# Reading a minibinder's interface, variant by variant

The target is an RHS repeat-associated core domain protein from Acinetobacter.

Target sequence: MSHDPIGLLGGENQFQYAPNPVEWGDLLGWARLNPSIIKTLDAQLQKLGINGKASGIYVFPSKLNNRKLKSSGLPKGTVRDYVGQAVDLRTRLMQHLRSDKLKMNDIPNISIGTCQEKDLNISEALIMSRKGGRDNLANVARPPNTGSLSTLDTSSMYRR

Starting minibinder: MREKRKKEMIEVFEKAQPGIKIFDLSPEELKKAFEDFLDSLNDEQFEKFYEYFKKIYPEYFKEQ

This is the structural model for those sequences.
């Protein structure tokens, strides 16, 4: 039972096909998107001037979750803008389509603002503030990060 | 003090031109958006933001 010292030479190959099943699950998850949805997203991105990997801020309509509905008193089904940032805008928007947070019918309503990666946090904060802050958006609270602008709570502008 | 720091940050924002190509906003609209954002902060938030802003654009703050 000692024929594996040479089998461990495959160590140089093992990272190509990581033993982590999550990567295979991601491939299967991607295959579930209808190719027409992918083409529709890529057409919208091209219309917005996104022709390759780009970082920036995206905005699309999204339904409020139950926590936001309860705190706001707004009716179930209320829609507000969702504001997010990404180092790879296409990849992130694909993830939102897979999770059904972004609906196919809302692809034409996506707005994009490109910026450098170092500017993402400031750019996101500007857009969220311009839209009336987190309380006026579909976004949920993110975990605290003491150096991150995404954790700044601007909701005090809307307190009573 | 806060007004002095606010003016300082706006000047740095204009110089740094963070490269924000957001929704076809003009430089004047971006400056206005940044100014409105700063005015929306309470004093505690403003102080935290000022410290963060200096870390992001250190080349525009001589003492940093």

All structures and effects on binding described here come from computation rather than experiment.

## 1. Position 23

What does methionine in place of the binder's loop residue Phe23 do?

Prediction: Binding is about the same, so the starting design remains the incumbent. Both side chains touch target Val59, Ser111 and Ile112, while methionine trades Ile127 for Ile57 and Gly113. Either hydrophobic shape seems acceptable.

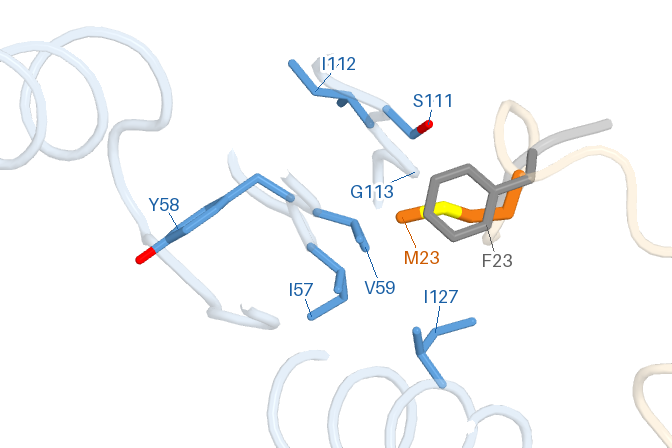
Methionine (orange) in place of Phe23 (gray), with target residues in blue, including Val59, Ile112 and Ile127. Throughout, dashed lines are the polar contacts of just the one model drawn; the text goes by what most predictions agree on, which may be fewer bonds.

## 2. Position 52

How does leucine in place of Tyr52, in binder helix 3, fare?

Prediction: This variant is a poorer predicted binder. Tyrosine hydrogen-bonds to target Asn121 and rests against Ile122 and Leu149. Leucine cannot make that bond, but the variant's placement is too uncertain to establish a cause.

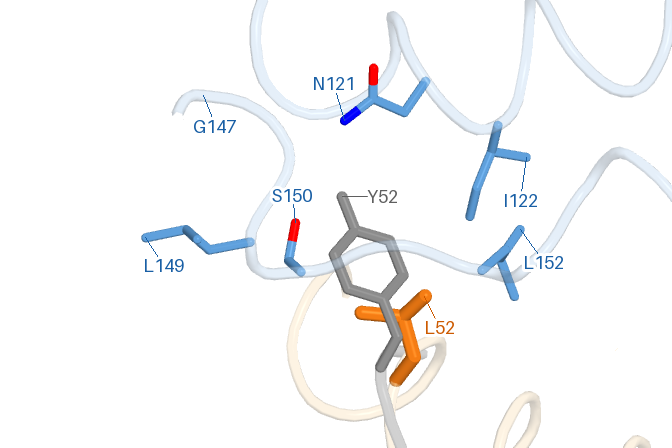
Leucine in place of Tyr52, with target Asn121, Ile122 and Leu149.

## 3. Position 33

What follows from methionine in place of Ala33, in binder helix 2?

Prediction: Predicted affinity is higher, making this the incumbent. Alanine only grazes target Leu126, whereas methionine lies against both Leu126 and Arg130. Its longer, nonpolar side chain probably fills unused space.

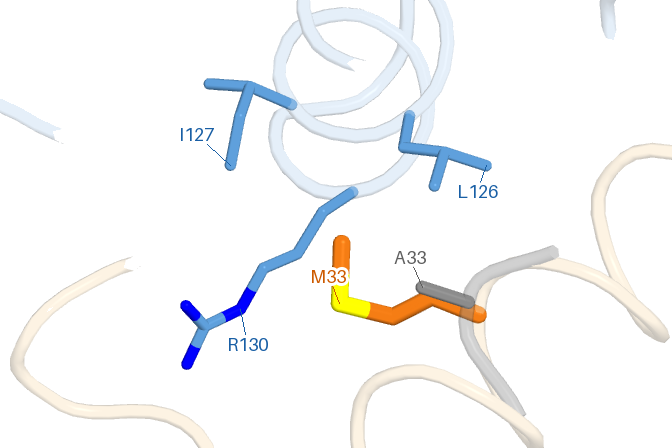
Methionine in place of Ala33, with target Leu126 and Arg130.

## 4. Positions 37 and 48

What about tyrosine in place of Phe37 (binder helix 2) with arginine in place of Lys48 (helix 3)?

Prediction: The pair is expected to help, and both are kept. Tyrosine retains phenylalanine's contacts with target Ala125 and Leu126 and adds Ser129 and Asp153, polar neighbours that may suit its hydroxyl. Arginine brushes target Leu149, where lysine had no lasting contact. Neither mutation can be credited alone.

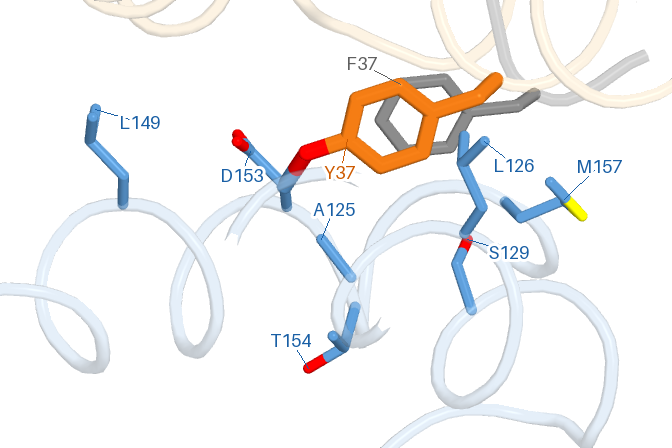
Tyrosine in place of Phe37, with target Ala125, Leu126, Ser129 and Asp153.

## 5. Position 56

How does binder helix 3 respond to proline in place of Ile56?

Prediction: The variant is predicted to bind far worse. Proline sits more snugly against target Lys118 than isoleucine does, and binder Phe49 gains target Leu149, but binder Tyr52 loses target Ile122. Lacking a backbone NH, proline may distort the helix.

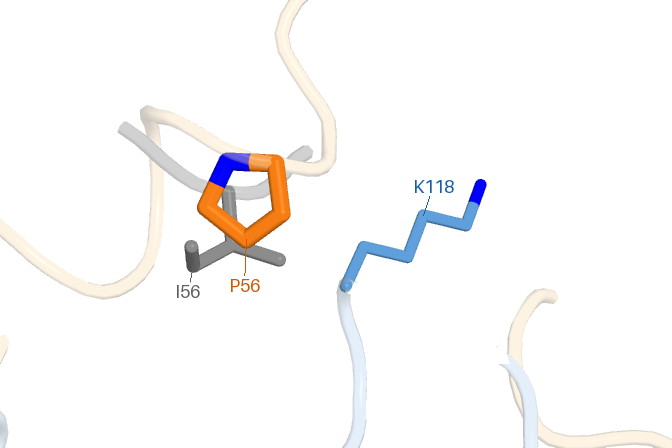
Proline in place of Ile56, with target Lys118.

## 6. Positions 19 and 41

What happens with aspartate in place of Gly19 (binder helix 1) and glutamate in place of Leu41 (a loop)?

Prediction: Together they are expected to hurt. Aspartate extends glycine's faint contact with target Thr114 to Cys115 and Gln116. Glutamate exchanges a light touch on target Asp153 for a hydrogen bond to Ser156. These contacts do not explain the loss, though added negative charge near Asp153 might contribute.

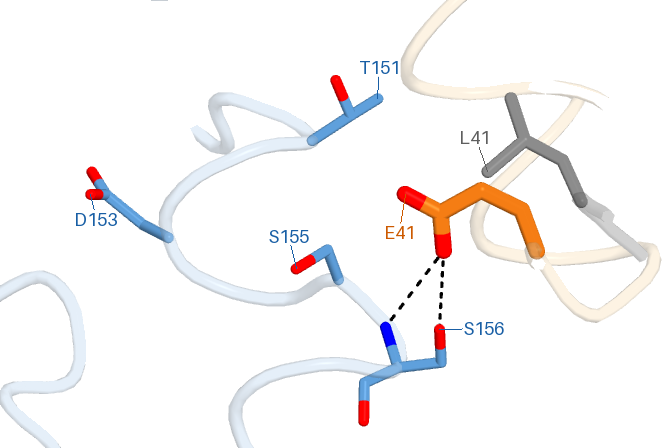
Glutamate in place of Leu41, with target Asp153 and Ser156.

## 7. Position 17

What comes of alanine in place of Gln17, in binder helix 1?

Prediction: This is a better predicted binder and becomes the incumbent. Neither residue holds a contact with the target, although binder Phe49 now meets target Leu149. The effect may be indirect, since alanine favors helices.

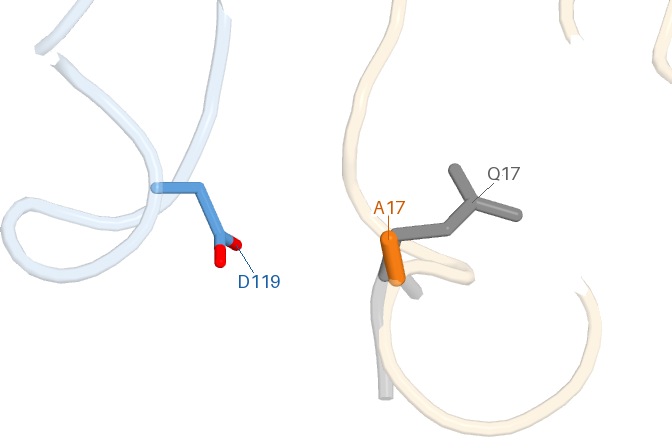
Alanine in place of Gln17, with target Asp119.

## 8. Positions 16, 22, 40 and 52

How does the binder fare with isoleucine in place of Ala16, leucine in place of Ile22, lysine in place of Ser40 and aspartate in place of Tyr52?

Prediction: Predicted affinity is higher, and all four carry forward. The binder shifts, and loop residue Leu22 touches target Ile57, Gly113 and Ser123 as well as Ile127, the contact isoleucine made. Lys40 turns a faint contact with target Ser129 into a hydrogen bond, and Ile16 newly skims target Asp119.

Asp52 gives up target Asn121 and Ile122, keeps Leu149 and adds Ser148, while binder Ile56 and Tyr57 settle against target Lys118. Tyrosine at 52 is thus dispensable in this combination, but the credit cannot be divided.

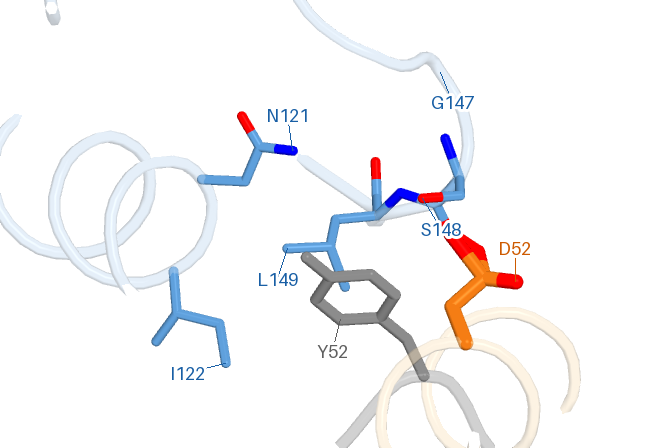
Aspartate in place of Tyr52, with target Asn121, Ile122, Ser148 and Leu149.

## 9. Positions 22, 44, 48 and 53

What results from proline in place of the binder's Leu22, methionine in place of Glu44, alanine in place of Arg48 and aspartate in place of Phe53?

Prediction: Predicted affinity is much lower. Pro22 keeps only target Ile127, and Asp53 scarcely reaches target Ile122, which phenylalanine covered. Position 44 stays out of contact, and 48 merely exchanges faint ones. Lost hydrophobic packing is a plausible cause.

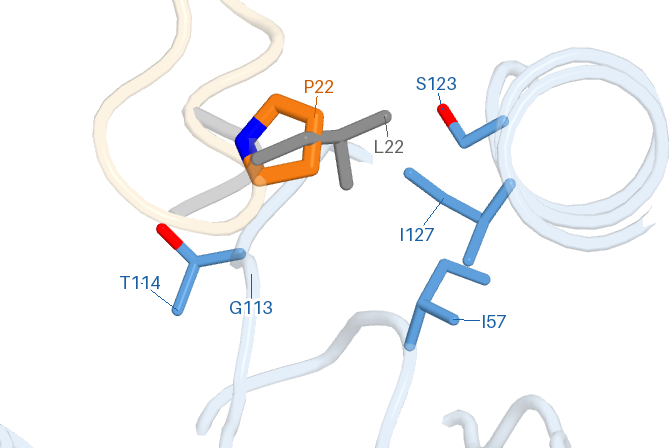
Proline in place of Leu22, with target Ile57, Gly113, Ser123 and Ile127.

## 10. Position 56

What does valine in place of the binder's Ile56 do?

Prediction: Binding hardly changes, and the incumbent stays. The shorter valine loosens contact with target Lys118 and loses Leu149, as does binder Asp52. That tolerance suggests proline's earlier penalty concerned the backbone more than side-chain size.

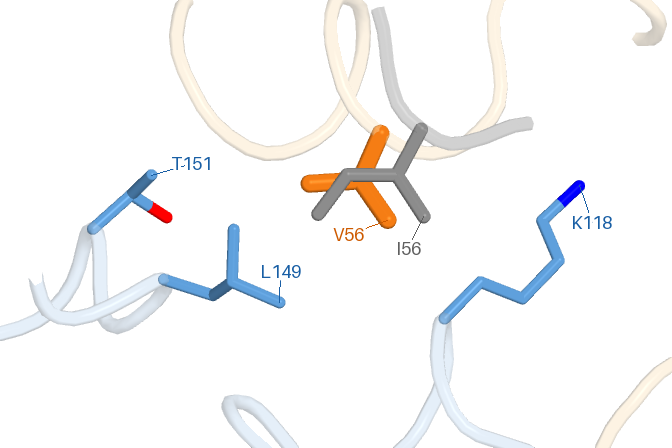
Valine in place of Ile56, with target Lys118 and Leu149.

## 11. Positions 25, 30, 37 and 40

What about tyrosine in place of the binder's Leu25, histidine in place of Leu30, phenylalanine in place of Tyr37 and histidine in place of Lys40?

Prediction: The set is expected to hurt greatly. Loop residue Tyr25 keeps target Arg130 and adds Ile127, but neither histidine holds a contact. Position 40 loses its hydrogen bond to target Ser129. Without a hydroxyl, Phe37 loses the one to target Thr151's backbone, along with packing on Leu152. Those losses may outweigh the gain.

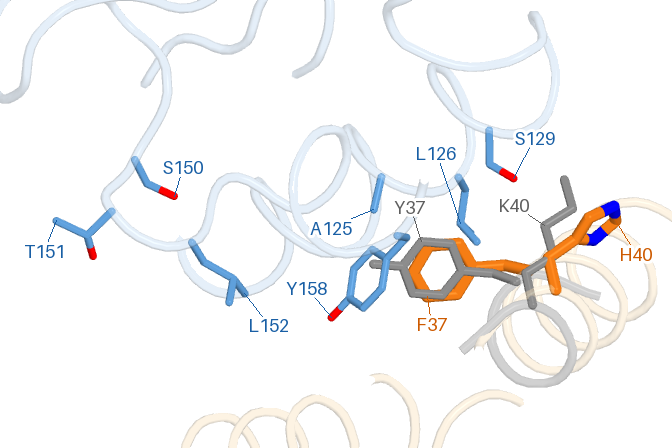
Phenylalanine in place of Tyr37 and histidine in place of Lys40, with target Ser129, Thr151 and Leu152.

## 12. Position 21

How does histidine in place of the binder's loop residue Lys21 fare?

Prediction: The variant is predicted to bind about as well, leaving the incumbent unchanged. Both residues hydrogen-bond to target Thr114 backbone to backbone, which probably explains why the side chain can vary.

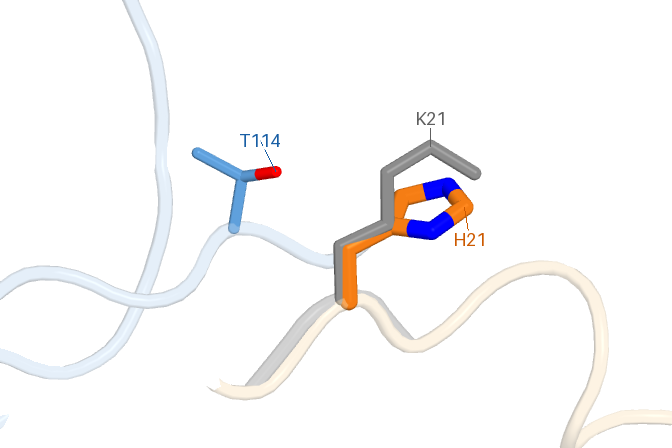
Histidine in place of Lys21, with target Thr114.

## 13. Positions 22 and 25

What follows from tryptophan in place of the binder's Leu22 and glutamine in place of Leu25?

Prediction: This is a poorer predicted binder. Tryptophan keeps target Gly113 and Ile127 but loses Ile57 and Ser123, perhaps because its rigid rings fit badly. Glutamine replaces packing against target Arg130 with a hydrogen bond, and binder Ile20 loses target Asp119.

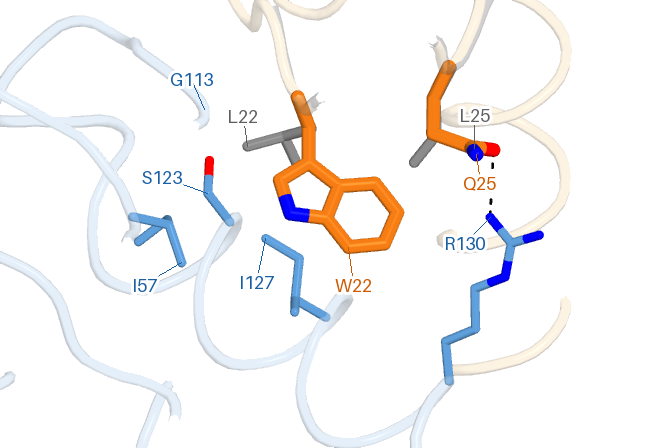
Tryptophan in place of Leu22 and glutamine in place of Leu25, with target Ile57, Ile127 and Arg130.

## 14. Positions 19, 20, 23 and 52

What happens with isoleucine in place of the binder's Gly19, glycine in place of Ile20, tyrosine in place of Phe23 and glutamine in place of Asp52?

Prediction: The variant is predicted to bind much worse. The binder moves, and Ile19 gains target Ser123, but Gly20 loses Cys115 and Asp119, Tyr23 loses Ser111 and Ile112, and Gln52 loses Ser148. Binder Lys21's backbone bond to target Thr114 also breaks, suggesting the loop has slipped off the target strand.

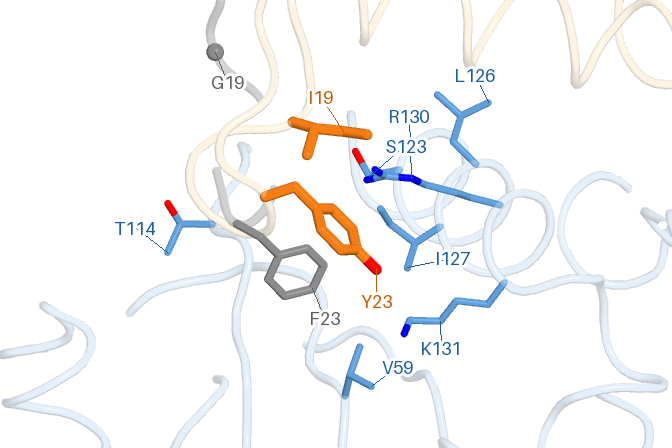
Tyrosine in place of Phe23 and isoleucine in place of Gly19, with target Thr114, Ser123 and Ile127.

## 15. Position 55

What does arginine in place of Lys55, in binder helix 3, do?

Prediction: Predicted affinity is essentially level, so the incumbent stands. Lysine has no stable contact and arginine only grazes target Ser148, consistent with a peripheral position.

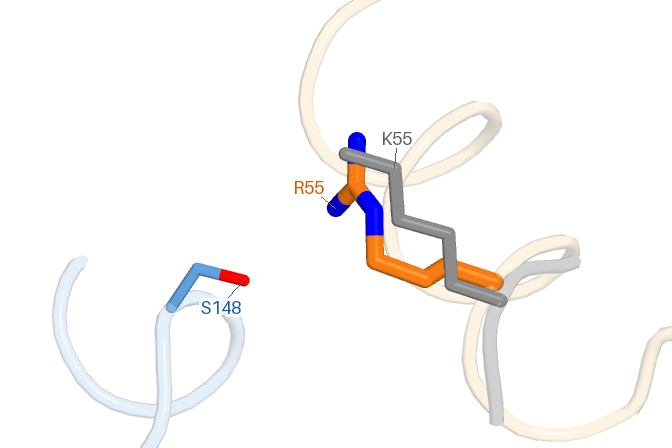
Arginine in place of Lys55, with target Ser148.

## 16. Positions 22, 25, 37 and 53

What results from arginine in place of the binder's Leu22, asparagine in place of Leu25, phenylalanine in place of Tyr37 and glycine in place of Phe53?

Prediction: This is a far poorer predicted binder. No reliable placement emerges, so new contacts cannot be read. The mutations remove hydrophobic side chains facing target Ile127, Arg130 and Ile122, plus the hydroxyl near Thr151, and any of these could matter.

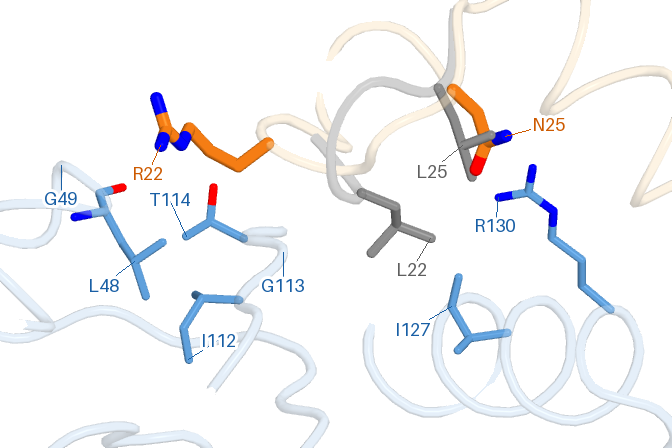
Arginine in place of Leu22 and asparagine in place of Leu25, overlaid on the earlier pose, with target Gly113, Ile127 and Arg130.

## 17. Positions 13, 21, 23 and 34

How about methionine in place of the binder's Phe13, leucine in place of Lys21, threonine in place of Phe23 and tyrosine in place of Phe34?

Prediction: Predicted affinity is lower. The binder repositions, with Met13 moving from target Leu126 to Ile122 while Tyr34 stays on Leu126. Leu21 touches target Gly113 and Thr114 without the backbone bond, and the small Thr23 loses Ser111 and Ile112. A weaker grip on that strand may be responsible.

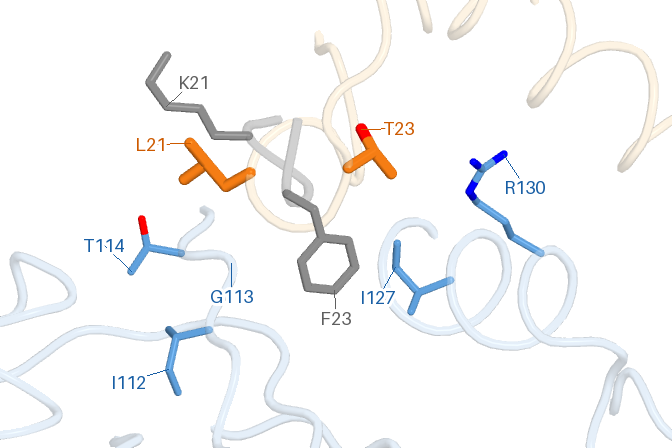
Threonine in place of Phe23 and leucine in place of Lys21, with the old binder overlaid on the new pose beside target Ile112, Thr114 and Ile127.

## 18. Positions 42 and 55

What comes of serine in place of the binder's loop residue Asn42, with arginine in place of Lys55?

Prediction: The pair is expected to make little difference, and neither is kept. Neither position maintains a target contact, before or after.

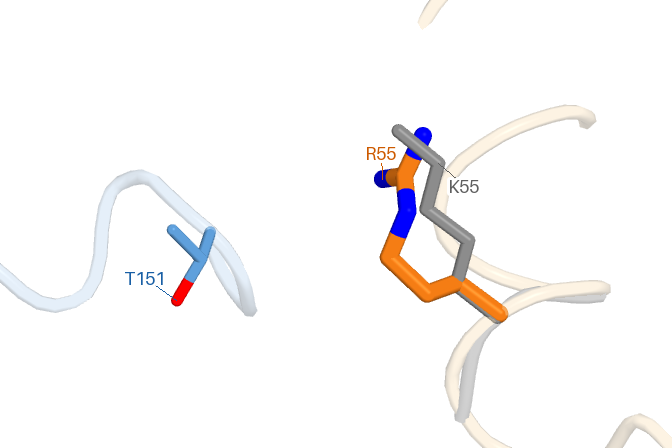
Arginine in place of Lys55, with target Thr151.

## What the target wants

Variant 8 is the best overall, predicted to bind far better than the start and with a confidently modelled interface. Its mutations give the binder Ile16, Ala17, Leu22, Met33, Tyr37, Lys40, Arg48 and Asp52.

Final sequence: MREKRKKEMIEVFEKIAPGIKLFDLSPEELKKMFEDYLDKLNDEQFERFYEDFKKIYPEYFKEQ

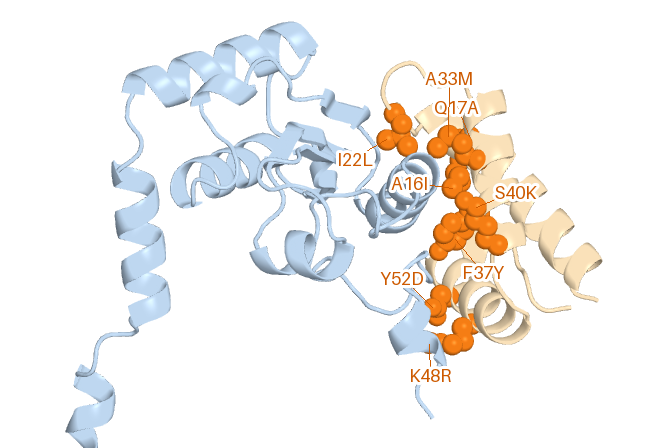
The final complex, with the target pale blue, the binder pale orange and side chains that differ from the start as orange spheres.

The predictions favor a binder loop lying along target Ser111 to Thr114, with a backbone hydrogen bond from position 21. Hydrophobic side chains flank it: isoleucine at 20, leucine at 22 and 25, and phenylalanine at 23, where methionine also served earlier.

They also favor nonpolar cover for the target's helix, with binder Phe13, Met33 and Phe34 on Leu126, and binder Phe53 and Tyr57 on Ile122. Around this patch, binder Tyr37, Lys40 and Tyr57 hydrogen-bond to target Thr151, Ser129 and Asp119 respectively, and binder Glu59 forms a salt bridge with target Lys118. Many of these preferences are inferred from contacts or grouped mutations.

The predictions argue against proline at binder position 56 and, while tyrosine's original surroundings remain, leucine at 52. They also disfavor combinations that strip hydrophobic packing from 20, 22, 23 or 53, or remove the hydrogen bonds at 21, 37 and 40.